Scientist: The target is a bacterial DUF4387 domain-containing protein, and the site spans several strands and their neighbouring helices and loops.

Target sequence: MKTYKLVDMASVIRSKNSGPYELTFDIIFKTFDDYNFFKEHKPIDAATVARLYGIPEENVLHVIYFDPAKAVKATIKRPIPSGALGETDVYGAQQHAPLMSFTFDA

The starting minibinder, 68 residues long: QNYTEEDEAFAEEAAIEFLDLSDELKNAGNEEERSEIIRELREVMRRQLERFGDEEELEQFYRYFVAN

How do they meet?

Colleague: All structures and binding outcomes here are computed, not measured. The binder's first helix runs from target F32 and K70 across the strands to target R14, K16 and K73. Its second and third helices lie around target F66 and P68. Each trial is compared with the incumbent, the best design so far. Residues are the binder's unless I assign them to the target.

Scientist: Describe the change in predicted affinity from Y3I with F52L.

Colleague: Predicted affinity falls. Y3, in the opening loop, and F52, in helix 2, both rest against target F32. Aliphatic replacements may suit that ring less well, but the variant cannot be placed reliably.

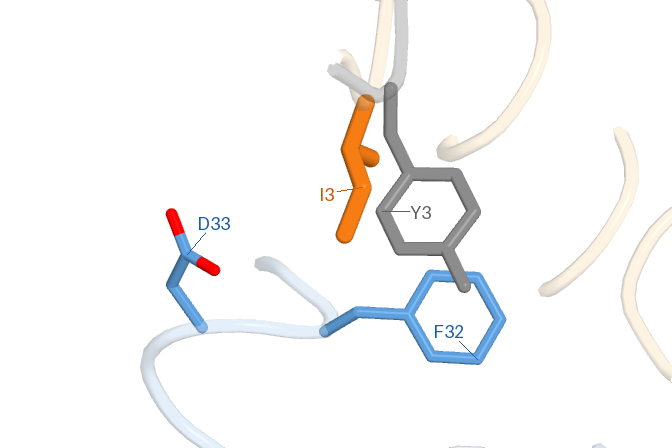
Y3I on the earlier pose near target F32 and D33, with the old side chain gray, the new orange and target residues blue. Dashes in these pictures mark polar contacts in a single prediction; a bond that most other predictions lack is treated as absent in the text.

Scientist: Would D23Q with F61V tighten or loosen the grip?

Colleague: Loosen it, by prediction. D23 in helix 1 forms salt bridges with target K16 and K73, while F61 in helix 3 covers target F66, D67 and P68. The new pose is uncertain; lost charge or lost bulk could be responsible.

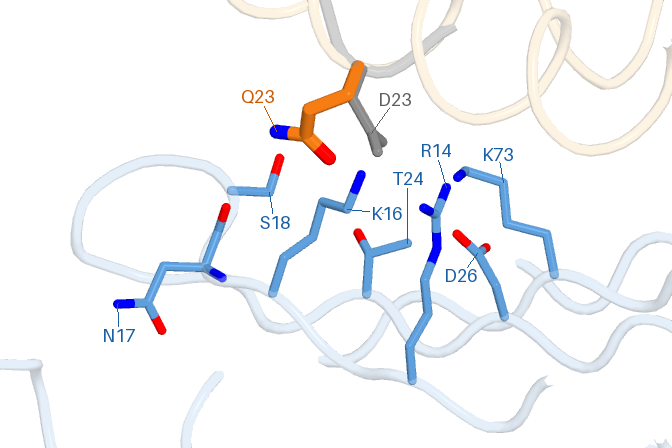
D23Q on the earlier pose, near target K16, D26 and K73.

Scientist: Might the E8I, N27A variant be expected to bind more poorly?

Colleague: Yes, poorer binding is expected, with no dependable pose. N27 only grazes target G19, but E8 in helix 1 hydrogen-bonds to the backbone of target F32 and pairs with target K70. An isoleucine side chain can do neither.

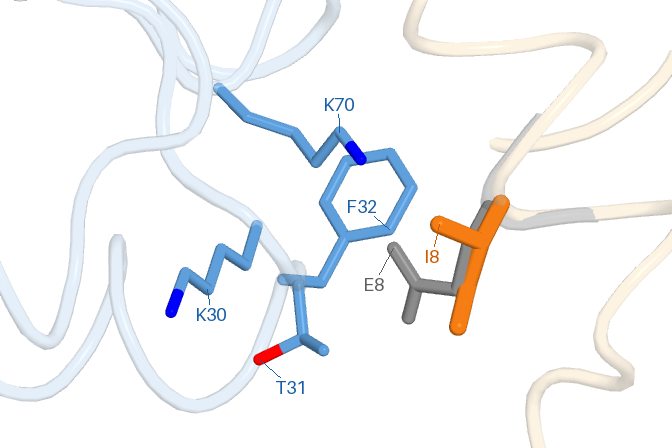
E8I on the earlier pose, near target T31, F32 and K70.

Scientist: Characterise the binding outcome of L19F with Q48F.

Colleague: Predicted binding improves, making this the incumbent. At position 19 in helix 1, the ring keeps target D26 and K73 and trades target I28 and F66 for A71. In helix 2, F48 lies against target P68, replacing a hydrogen bond to its backbone. Either ring may help by burying more surface.

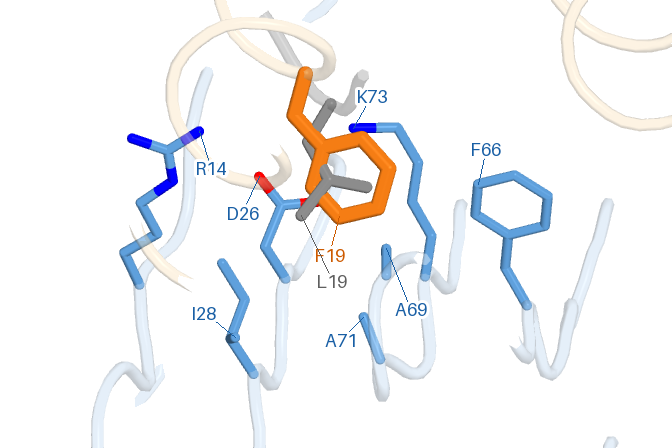
L19F among target D26, I28, F66, A71 and K73.

Scientist: Does A11V with N27Q retain, exceed or fall short of the incumbent's binding?

Colleague: It is predicted to exceed it, and both substitutions stay. V11 in helix 1 keeps alanine's contacts with target F32 and K70 and adds target A69, perhaps filling a small gap. Q27 brushes target S18 and G19. Elsewhere, F18 gains target F66, and Q60 gains target D67 and P68.

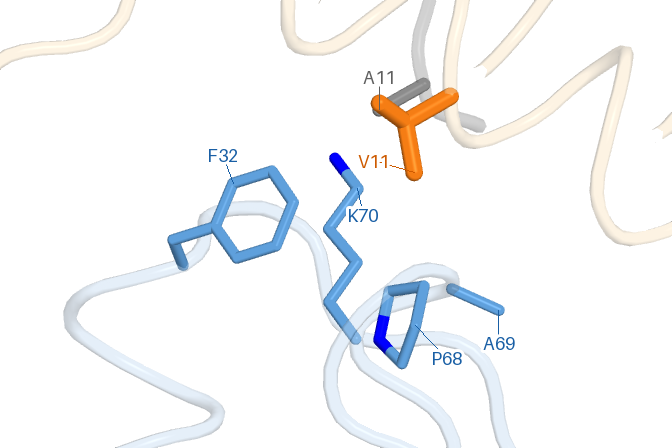
A11V beside target F32, A69 and K70.

Scientist: How does predicted affinity change with D54M and F61L?

Colleague: It holds about steady, so the incumbent stays. Loop residue 54, previously without a lasting contact, reaches target P68, while position 61 loses that proline and keeps target F66. Gain and loss may cancel.

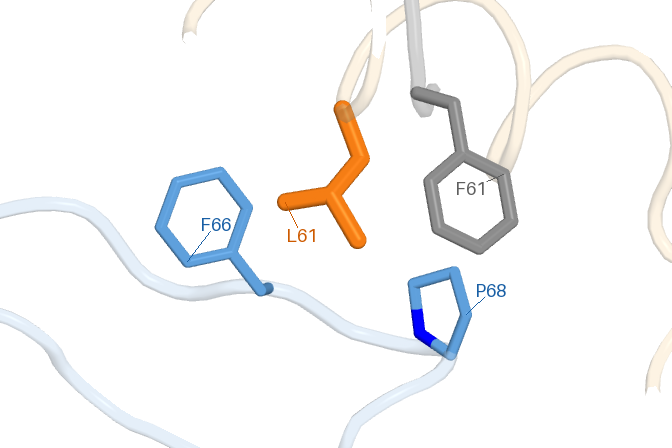
F61L beside target F66 and P68.

Scientist: Would I16H, D23Q, F61Y and N68R together tighten or loosen the grip?

Colleague: They are predicted to loosen it greatly. I16 and N68 only skim the target, whereas D23 pairs with target K73 and F61 meets target F66 and P68. Removing the charge or adding a hydroxyl beside nonpolar residues could hurt, but without a trustworthy pose the cause stays open.

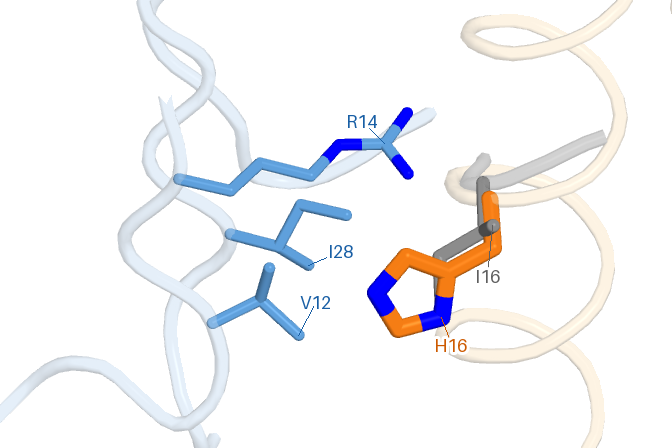
I16H on the earlier pose, near target V12, R14 and I28.

Scientist: Might I16L with Q60A bind more poorly?

Colleague: Yes, poorer binding is expected. L16 sits more firmly against target R14 and I28 than isoleucine does, but A60 in helix 3 gives up target D67 and P68, and Y64 loses target F66 and K73. Those losses may outweigh the gains.

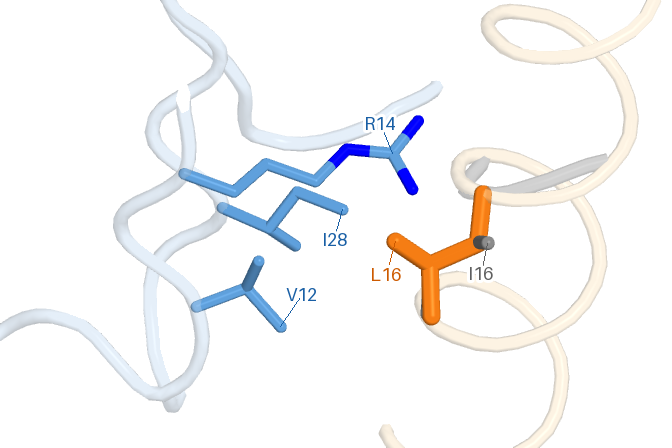
I16L beside target V12, R14 and I28.

Scientist: Characterise the outcome of Y3F, E8Q, F19I and K26R.

Colleague: Predicted binding is severely impaired, and no reliable pose emerges. Q8 lacks the charge that pairs with target K70, and I19 lacks the ring that spreads over the strands. Y3F, by target F32, and K26R, by target E22, are chemically milder, though no effect is isolated.

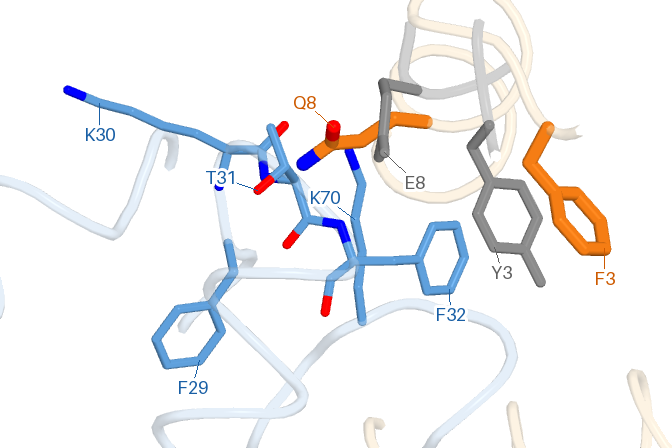
E8Q and Y3F on the earlier pose, near target T31, F32 and K70.

Scientist: Determine how R63N with Y64D compares with the incumbent.

Colleague: Its predicted binding falls short. In helix 3, Y64 leans on target I64, F66 and K73; the short, charged aspartate holds none of them. Q60 also loses its contacts. Position 63 has no stable target partner either way.

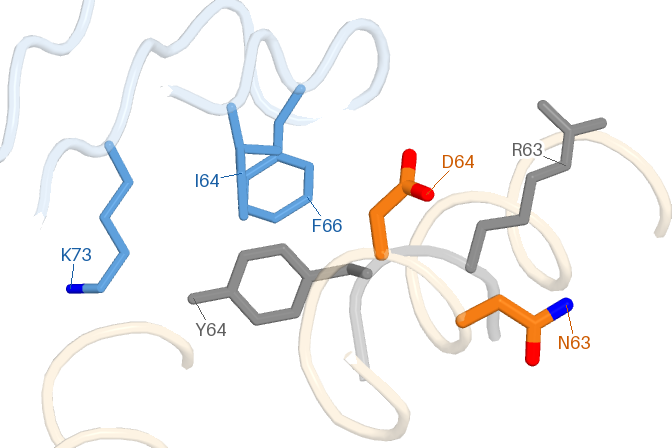
Y64D and R63N with target I64, F66 and K73.

Scientist: Describe what F18R with D20M does to predicted affinity.

Colleague: It falls sharply. In helix 1, F18 touches target F66, and D20 bridges to target R14 and K16. The variant's placement is unresolved, but putting charge at a greasy contact while removing it from a charged one plausibly mismatches both.

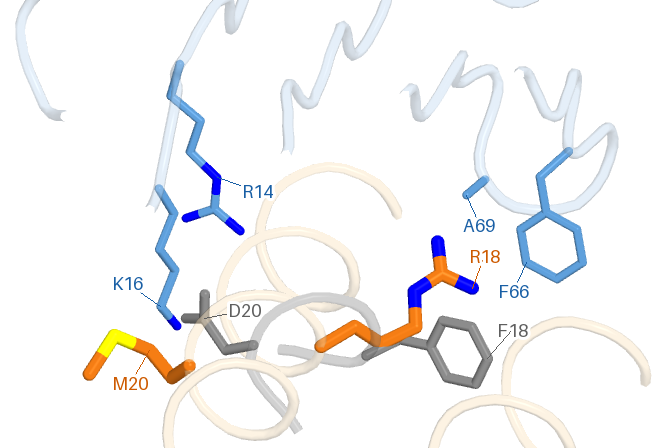
F18R and D20M on the earlier pose, near target R14, K16 and F66.

Scientist: Would Y3L with V11M tighten or loosen the grip?

Colleague: Loosen it greatly, the predictions say. Y3L removes a ring from beside target F32, and methionine may be too long for valine's niche between target F32, A69 and K70. There is no firm pose to confirm either idea.

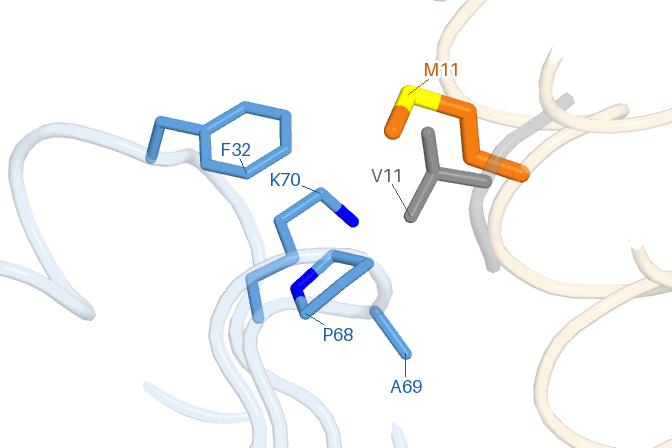
V11M with target F32, A69 and K70.

Scientist: Might Q1S, L49I, D54M and Y64D together bind more poorly?

Colleague: No; binding is predicted to improve, and all four carry forward. M54 gains target D67 and P68, and L58 settles onto target F66 and P68. S1 now grazes target D33, while position 49 stays off the interface. D64 again loses tyrosine's contacts, so the gains around the proline may compensate.

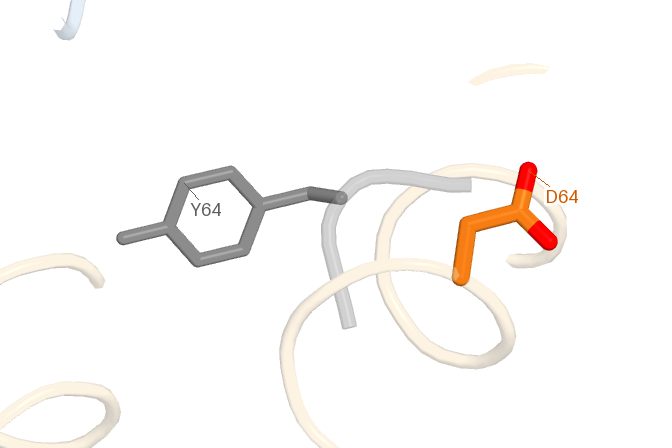
Y64D, with the old binder laid onto the new pose and no target residue close enough to draw.

Scientist: Characterise the binding outcome of F61L with A67N.

Colleague: Predicted binding is impaired. L61 keeps target F66 but loses target I64, and position 67 makes no lasting contact in either form. The smaller side chain may cover this patch less well, consistent with M54 offsetting it earlier.

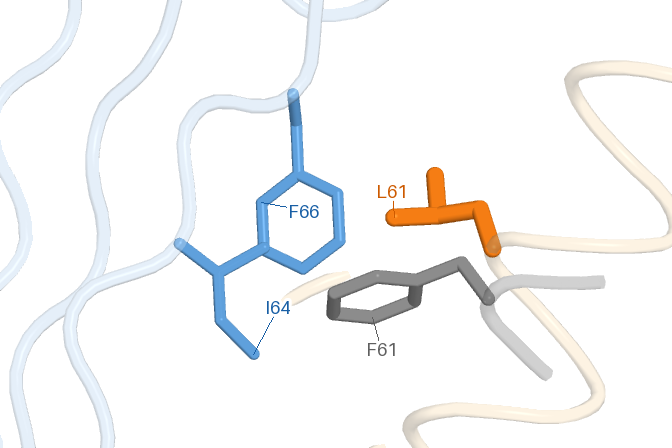
F61L beside target I64 and F66.

Scientist: Does R63N with F65L retain, exceed or fall short of the incumbent's binding?

Colleague: It is expected to fall short. F65 in helix 3 touches target H62 and I64, and leucine holds neither. Position 63 remains without a partner, though asparagine could weaken the helix.

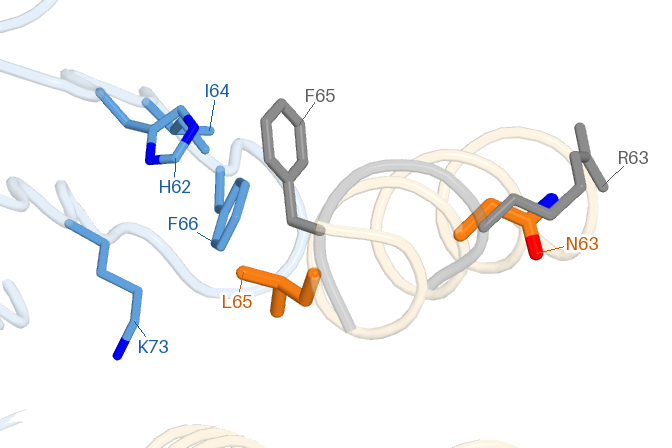
F65L and R63N with target H62, I64 and F66.

Scientist: Describe the change in predicted affinity from E13K, F52I and F65L.

Colleague: Predicted affinity rises, and this becomes the incumbent. F52 has no steady target contact by now, whereas I52 reaches target P68, a plausible source of the gain. Position 13 stays off the interface. L65 again loses target H62 and I64, so those contacts seem dispensable here.

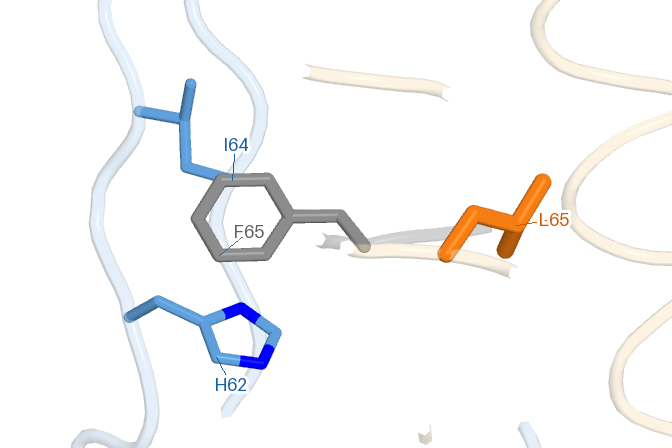
F65L near target H62 and I64.

Scientist: Would V11N, F18L and F19V tighten or loosen the grip?

Colleague: A much looser grip is predicted, with no credible pose. Asparagine makes valine's niche polar, F18L removes a ring from target F66, and valine probably cannot match F19's reach across target D26, I28, F66, A69, A71 and K73.

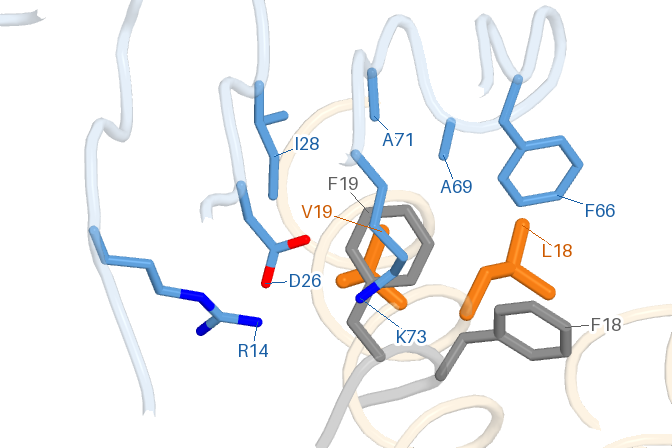
F19V and F18L on the earlier pose, near target I28, F66 and A71.

Scientist: Might S1R with E8L be expected to bind more poorly?

Colleague: Yes, far poorer binding is expected. R1 loses serine's backbone hydrogen bond to target D33. L8 rests against target T31, F32 and K70, but without glutamate's hydrogen bonds and salt bridge. Packing alone seems a poor replacement.

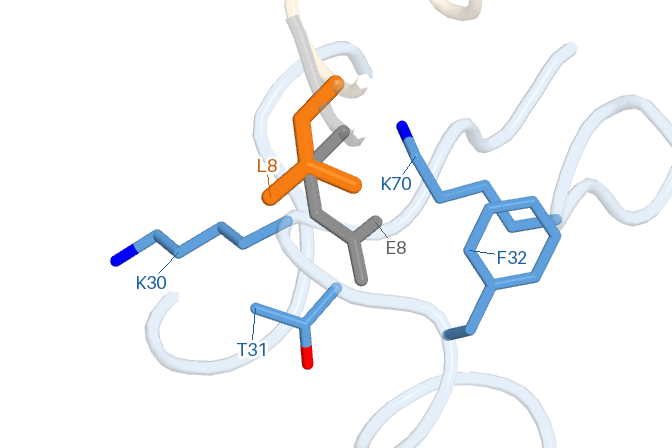
E8L beside target T31, F32 and K70.

Scientist: Characterise the outcome of E8Q with D20W.

Colleague: Predicted binding is greatly impaired. Q8 keeps the hydrogen bonds but loses the salt bridge to target K70. W20 lies against target K16, forfeiting aspartate's bridges to target R14 and K16. D23 also loses its bridge to that lysine, although E24 gains one. This suggests that well-placed charge matters, without separating the two substitutions.

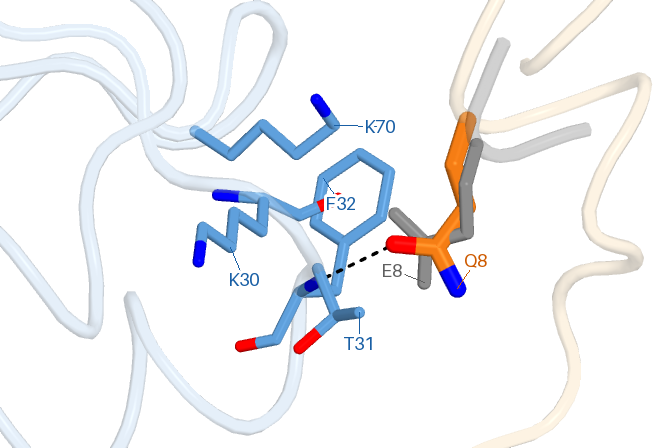
E8Q beside target T31, F32 and K70.

Scientist: Which design is best overall?

Colleague: The incumbent from the E13K, F52I and F65L trial, which also carries Q1S, A11V, L19F, N27Q, Q48F, L49I, D54M and Y64D. It is predicted to bind far better than the start, with a confidently modelled interface.

Its sequence: SNYTEEDEAFVEKAAIEFFDLSDELKQAGNEEERSEIIRELREVMRRFIERIGMEEELEQFYRDLVAN

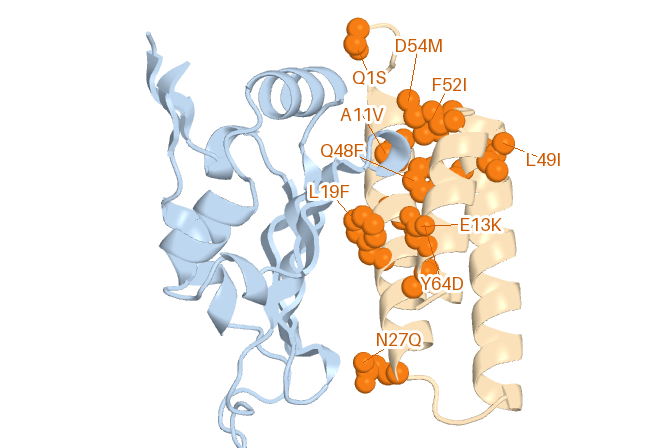
The final complex, with the target pale blue, the binder pale orange and side chains that differ from the start as orange spheres.

Scientist: What does this target want from a binder?

Colleague: The predictions favor a hydrophobic centre flanked by acidic side chains. On helix 1, that means a broad ring at 19 over the strands, another at 18 against target F66, and compact valine at 11. E8 pairs with target K70, while D20 and D23 meet the cluster of target R14, K16 and K73. Nearby, Y3 supplies a ring for target F32.

They also favor nonpolar cover over target F66 and P68, from F48, I52, M54, L58 and F61, whereas the rings at 64 and 65 can go when other changes compensate. Because substitutions come in groups, individual preferences remain inferences, but the predictions argue against neutralising 8, 20 or 23, shrinking the rings at 3, 19 or 61, replacing F18, or putting a long or polar side chain at 11.